The target is Ycf3, a protein that helps assemble photosystem I. The site is mostly helical, with a hydrophobic stretch bordered by charged residues and loops. Every structure and outcome described here is a computational prediction, not a measurement.

Target sequence: MPRSRINGNFIDKTFTIVADILLRVIPTTSGEKEAFTYYRDGMSAQSEGNYAEALQNYYEAMRLEIDPYDRSYILYNIGLIHTSNGEHTKALEYYFRALERNPFLPQAFNNMAVICHYRGEQAIQQGDSEMAEAWFAQAAEYWKQAITLTPGNYIEAQNWLTITRRFE

Starting binder, a 73-residue minibinder: QPPPEEIIINIYLPGGSKEIPEELIIEIIREIGEELAKEKIEMEVEEATSKRIILLVTDEEGNRARYIIRPKQ

Predicted complex (target, then binder):
């Protein structure tokens, strides 16, 4: 039974609450508020499953936003949408771009690891054990990064690394 | 005790201010705390200064996150 410790669900929920309050109570200029508004609207559409609308809003937020930390969260959320759509190559590209702006983003490492693990499982089903091992080794590296940044919220990944002896 | 994930939120203040007005600090903390409580999420204020607000949030399952809210540089 696959169980994922999705710290991202807790993070996405609490971030939406915090961001909605900040947008409501902080007076800003219209241009700067527009970037934040597009980001929030993107998150709202994403939570409703309206991925096309979410992407449109995230692209507008990216066009207006120049701060690398804020851009990293936009890129991460775009990656989440591509993951949800099964577009794993695109998802990995966006997670990587998010990490280029902010290397301390354990959610991105975790989701990259999940994709790699899924690809390893698919390679097993196809009888390609060398490909499977390559994907599992890559998943292990990404999970070790996520765990280093945020231990505790990745217990299932820690268990998998222990059972498969991949902490080395 | 694992460290919580840290999330930085850079906010834009009027006139490009680098300092959060005291009344705004109070309103942010109050409003966020009230909304989190509706979701059974506890909030601890770790810092509340003109330079930044740091909130530790914890749900019933022990998931934790630290929000660092600060003026955009």
């Amino acid at each position: 039974m696959p169980r994922s410790r999705i710290n991202g669900n807790f993070i996405d929920k609490t971030f939406t609450i915090v961001a909605d309050i900040l947008l409501r109570v902080i007076p800003t200029t219209s241009g700067e508020k527009e970037a934040f508004t597009y980001y929030r609207d993107g998150m709202s559409a994403q939570s409703e499953g309206n991925y096309a609308e979410a992407l449109q809003n995230y692209y507008e937020a990216m066009r207006l936003e120049i701060d690398p930390y804020d851009r990293s969260y936009i890129l991460y959320n775009i990656g989440l949408i591509h993951t949800s759509n099964g577009e794993h190559t695109k998802a990995l590209e966006y997670y990587f771009r998010a990490l280029e702006r902010n290397p301390f983003l354990p959610q991105a490492f975790n989701n990259m690891a999940v994709i790699c693990h899924y690809r390893g499982e698919q390679a097993i089903q196809q009888g390609d054990s060398e490909m499977a091992e390559a994907w599992f080794a890559q998943a292990a590296e990404y999970w070790k990064q996520a765990i280093t940044l945020t231990p505790g919220n990745y217990i299932e990944a820690q268990n998998w690394l222990t059972i498969t002896r991949r902490f080395e | 005790q694992p460290p919580p994930e840290e999330i930085i939120i850079n906010i834009y203040l009027p006139g490009g201010s680098k300092e959060i007005p005291e009344e705004l600090i109070i309103e942010i903390i109050r409003e966020i705390g009230e909304e989190l409580a509706k979701e059974k999420i506890e909030m601890e204020v770790e810092e509340a200064t003109s330079k930044r607000i740091i909130l530790l949030v914890t749900d019933e399952e022990g998931n934790r996150a630290r929000y660092i809210i600060r003026p955009k540089q």

At the start, the binder's strands and first helix cover target F10, T14, F15, I17, V18, I21, L22, V25 and I26. Binder E31, E39 and K72 form salt bridges around this patch. Each variant is made from the best design so far, the current lead, and compared with it.

What does Y67->N do in the binder's fourth strand? It gives a predicted loss. The tyrosine packs against target T14, F15 and V18 and hydrogen-bonds to T14 and the backbone of I11 and F15. Asparagine only grazes T14 and V18, and the binder shifts. It is probably too short to fill this space or reach those partners.

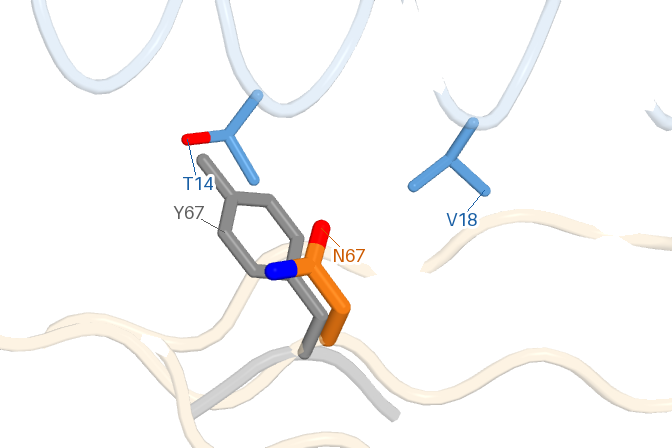
Y67->N near target T14 and V18, with the old binder overlaid on the new pose and, as in all close-ups, the old side chain gray, the new one orange and target residues blue. Only one of the repeated predictions is pictured each time, with dashes for its possible hydrogen bonds; the text counts only contacts that most of the models share.

How does Y12->V fare in the loop after the first strand? It is predicted to be harmless. Tyrosine rests on target E32, whereas valine only brushes E32 and I26, so the ring seems to contribute little in this pose. The starting design remains the current lead.

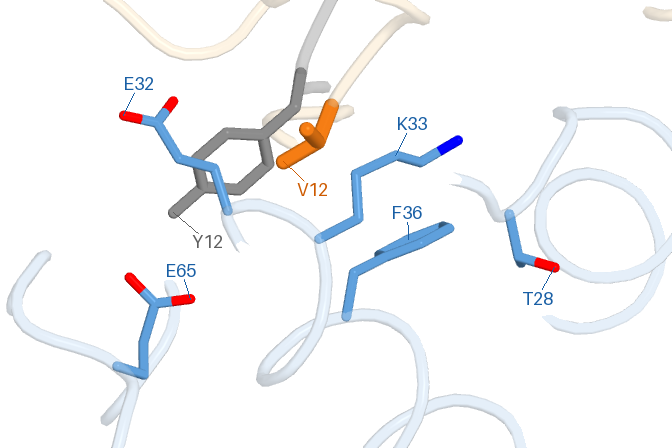
Y12->V beside target T28, E32, K33, F36 and E65.

What happens when E5->Q, in the N-terminal loop, is paired with I28->M in the helix? The variant underperforms in silico. Glutamate lies against target I11 and P106, but glutamine finds no stable partner. Methionine keeps the isoleucine's contacts with target L22 and I26 and adds V25. The pose moves, and binder I7 and I9 lose target F15 and L22 respectively. Neither mutation can be blamed separately.

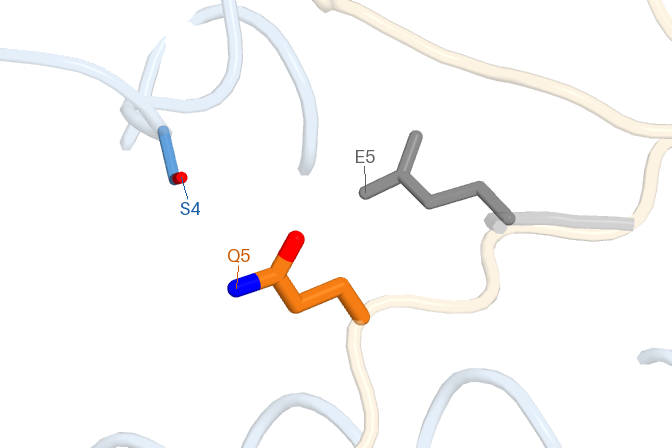
E5->Q near target S4, with the old binder overlaid on the new pose.

Does L36->D in the helix change the prediction? It comes out about even. Leucine touches target I17, while aspartate makes no lasting contact. Elsewhere, binder I28 and E31 pick up target V25, and binder I32 loses target V18. These exchanges may balance, or the leucine's contact may be dispensable. The mutation is not kept.

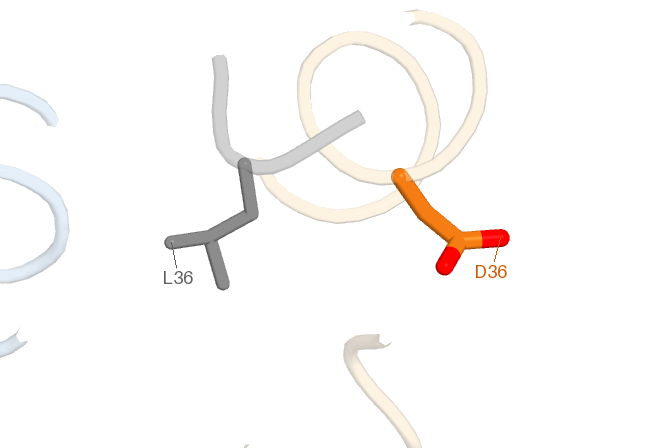
L36->D, with the old binder overlaid on the new pose and no target residue close enough to draw.

What comes of Q1->H at the N-terminus together with N10->L in the first strand? The pair brings a predicted gain and becomes the current lead. Position 1 goes from no stable contact to a glancing one with target E156. At position 10, a hydrogen bond to target D67 gives way to packing against F36, Y39 and Y73, plus a backbone hydrogen bond to Y39.

The binder also settles differently: its P3 meets target W143 and E156, and its P4 backbone bonds to target N110. Leucine suits aromatic neighbors and is the likelier contributor, though this variant does not separate the mutations.

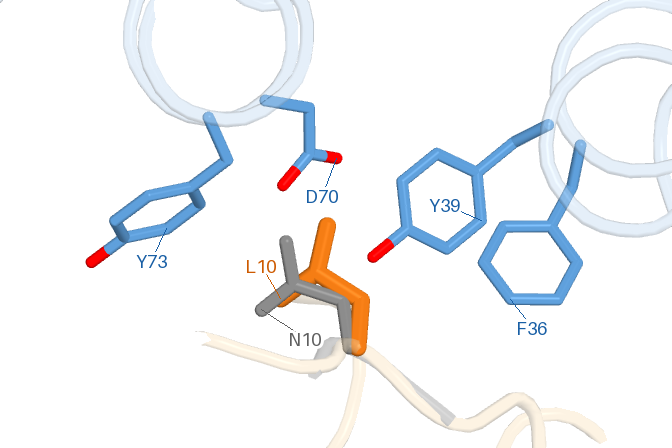
N10->L among target F36, Y39, D70 and Y73, with the old binder overlaid on the new pose.

What is the effect of I7->H, also in the first strand? It is expected to hurt badly. Isoleucine now packs against target I11, F15 and L80, whereas histidine touches I6 and I11. The pose changes, separating binder P3 from target W143 and binder P4 from target N110. A flat, polar ring is probably a poor substitute for a branched hydrocarbon in such hydrophobic surroundings.

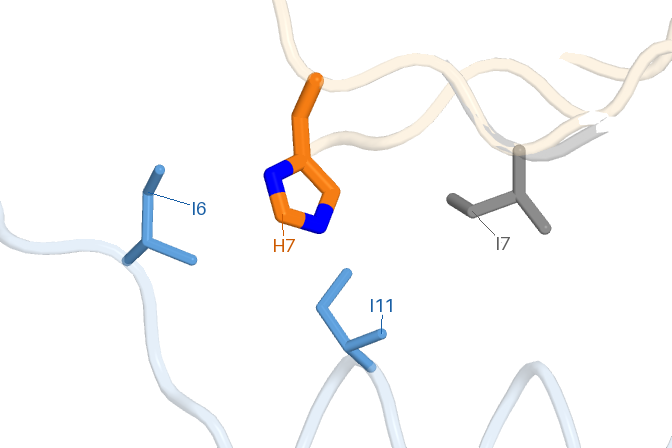
I7->H beside target I6 and I11, with the old binder overlaid on the new pose.

How do E6->Q and I8->A perform together in that strand? They are predicted to be harmful. Glutamine keeps the glutamate's contact with target Q107 and its hydrogen bonds to Y76 and Y154, but loses the backbone bond to N111 and the packing on Y154. Isoleucine spans target Y73, Y76 and Q107, while alanine reaches only Y73. Reduced packing plausibly explains the loss, but each mutation's share is unknown.

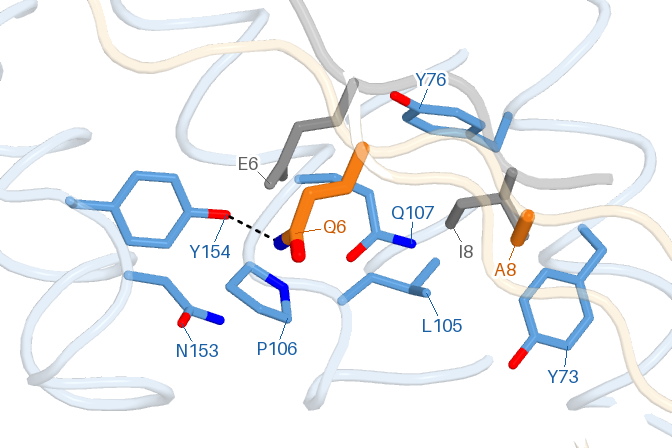
E6->Q and I8->A near target Y73, Y76, Q107 and Y154.

And what about E6->F alone? This variant outperforms the current lead in silico and replaces it. Phenylalanine preserves the backbone hydrogen bonds to target Y76 and N111 and the packing on Q107 and Y154, and adds N110. The side-chain hydrogen bond to Y154 disappears. A broad ring lying against amide and aromatic side chains appears to be worth more here than that polar bond.

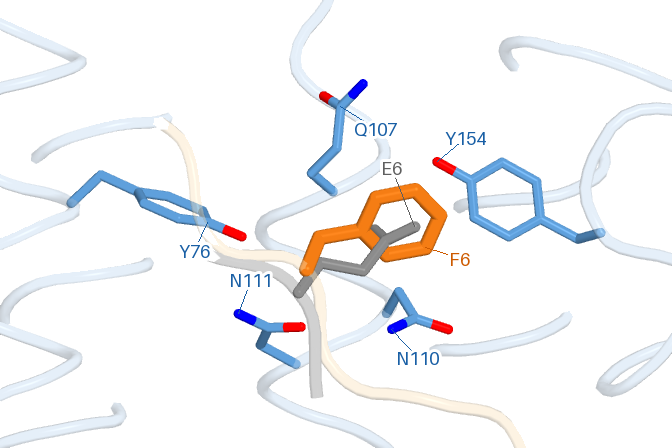
E6->F among target Y76, Q107, N110, N111 and Y154.

Does it matter if K72->R swaps one positive residue for another near the C-terminus? Yes, the result is a predicted loss. Both form salt bridges with target E65 and D70, but arginine gives up the lysine's packing on F36 and comes close to target K33. Repulsion from that like charge may contribute. Binder Y12 also loses its hydrogen bond to the backbone of target G31.

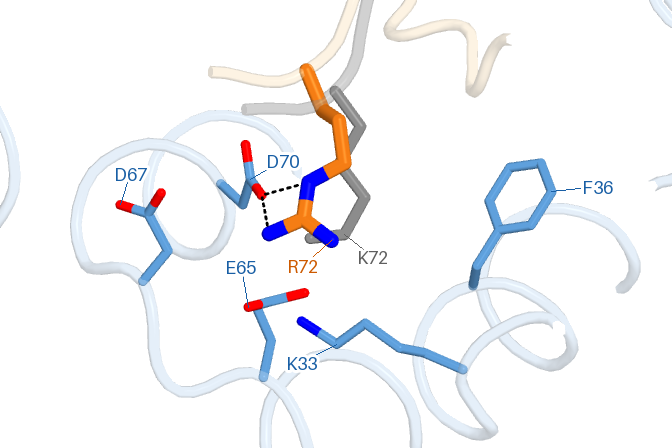
K72->R near target K33, F36, E65, D67 and D70.

What follows from reversing a charge in the N-terminal loop with E5->R? The mutation is expected to hurt. In the current lead, glutamate packs against target N111 and V114. Arginine retains only N111, and binder P2 comes off target H117. The long, charged side chain seems to fit this partly hydrophobic spot less well.

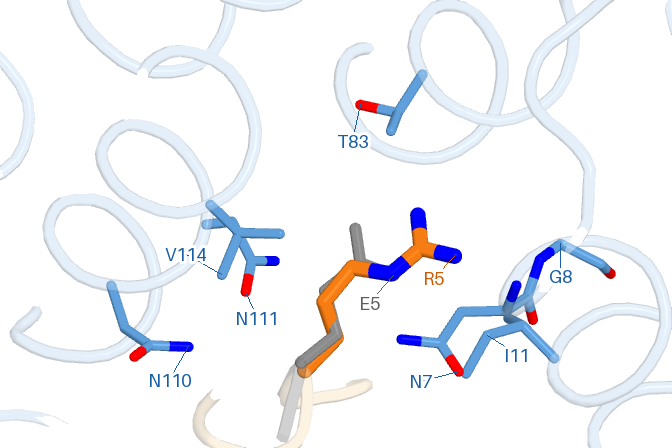
E5->R near target I11, T83, N111 and V114.

What if F6->E and L10->N restore those starting residues? The predicted loss is large. Glutamate holds none of the phenylalanine's contacts. Asparagine merely grazes target D70, where leucine engages Y39, D70 and Y73. The binder shifts, and its P2 and P3 lose target H117, W143 and A157. Since binder H1 is still present, it appears unable to sustain this pose without the hydrophobic strand residues.

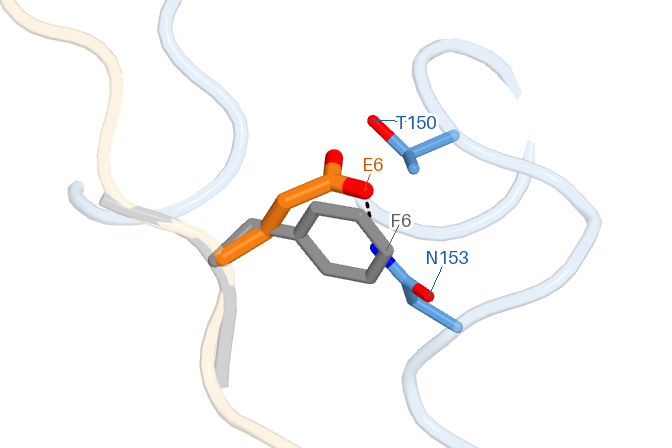
F6->E near target T150 and N153, with the old binder overlaid on the new pose.

How does E5->L compare with the current lead? It is predicted to be helpful and is carried forward. Leucine keeps the glutamate's contacts with target N111 and V114 and adds I11 and T83. A compact nonpolar side chain probably fills this spot without the cost of burying a charge. That reading fits the arginine result and is compatible with the earlier variant containing glutamine.

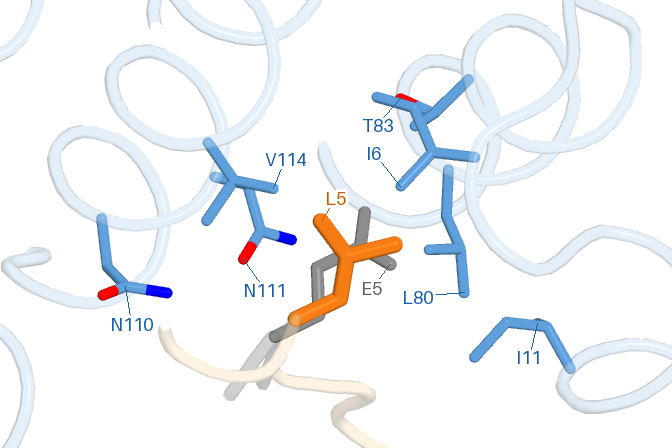
E5->L among target I11, T83, N111 and V114.

What results from I11->F in the first strand with E35->L in the helix? The variant underperforms by a wide margin in silico. Binder I11 packs against target L22 and I26, but phenylalanine keeps only I26. Leucine at 35 adds target I17 to the existing I21 contact. The pose shifts, and binder P3 and P4 lose their hold on target W143 and N110. The bulkier ring may displace the strand, although the helix mutation could also be responsible.

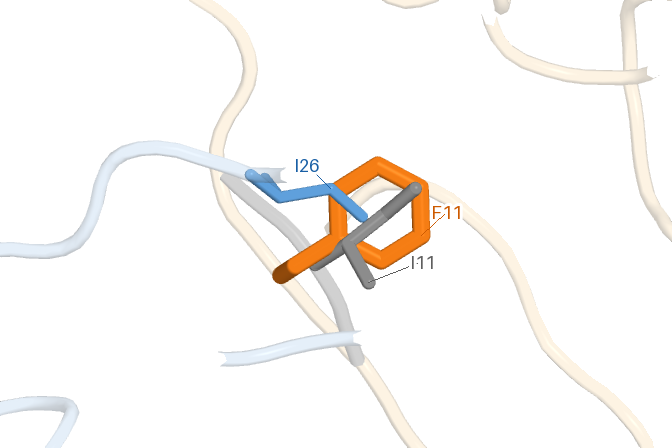
I11->F beside target I26, with the old binder overlaid on the new pose.

Where does E27->R in the helix leave the design? Its predicted standing is essentially unchanged, and the current lead stays. Both side chains pack against target V25. Arginine sits near the like-charged target R24 with no evident penalty, perhaps because water screens the charges at this edge of the interface.

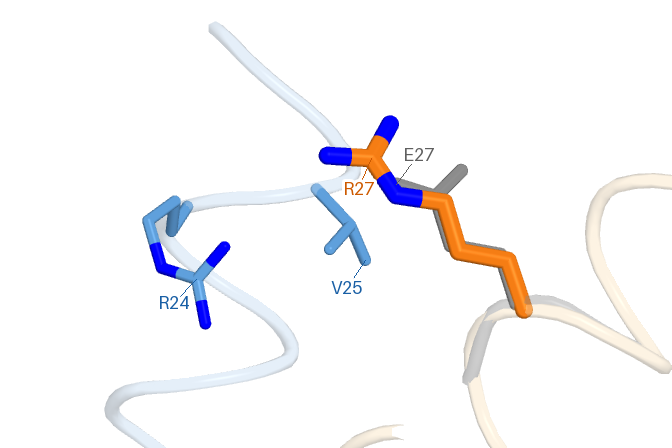
E27->R beside target R24 and V25.

What does Y67->H do in the fourth strand? It is predicted to be harmless but offers no gain, so tyrosine stays. Histidine keeps the hydrogen bond to target T14 and the packing on T14 and V18, while losing the contacts with F15. Set beside the asparagine result, this suggests that a ring able to reach T14 and V18 is sufficient, though the two mutations were made in different leads.

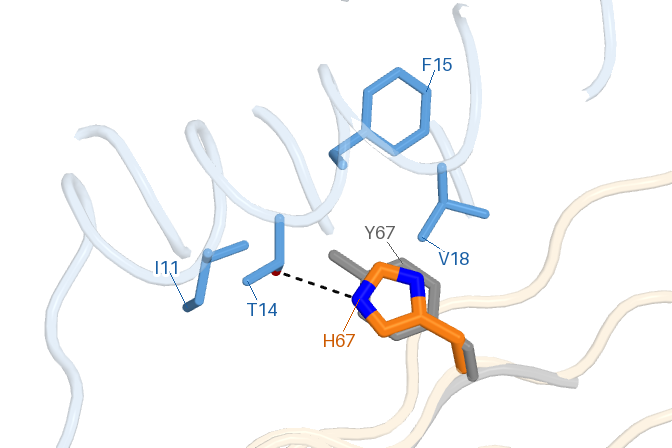
Y67->H near target I11, T14, F15 and V18.

The best design overall carries Q1->H, E5->L, E6->F and N10->L. It far outperforms the starting binder in silico, and its interface is predicted with confidence.

Final sequence: HPPPLFIIILIYLPGGSKEIPEELIIEIIREIGEELAKEKIEMEVEEATSKRIILLVTDEEGNRARYIIRPKQ

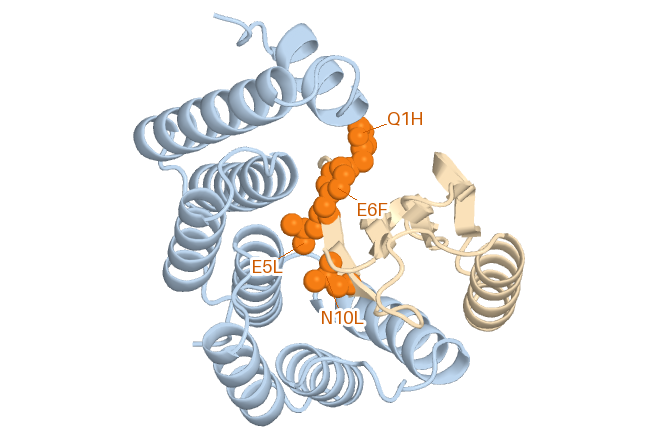
The whole final complex, with the target pale blue, the binder pale orange and the side chains that differ from the start shown as orange spheres.

The predictions favor a binder whose first strand and preceding loop present hydrophobic side chains to Ycf3 while making backbone hydrogen bonds to target Y39, Y76, N110 and N111. The clearest preferences are leucine at binder position 5 against target I11, T83 and V114, phenylalanine at 6 against Q107, N110 and Y154, and isoleucine at 7 against F15 and L80. Leucine at 10, against target Y39 and Y73, and isoleucines at 8 and 11 also look favorable, though the evidence comes from paired mutations.

Beyond that strand, the predictions favor a hydrogen-bonding ring at binder position 67 against target T14 and V18, and lysine at 72 beside target E65 and D70. Binder positions 12, 27 and 36 tolerate the substitutions tried. They argue against charged residues at 5 and 6, histidine at 7, asparagine at 67 and arginine at 72.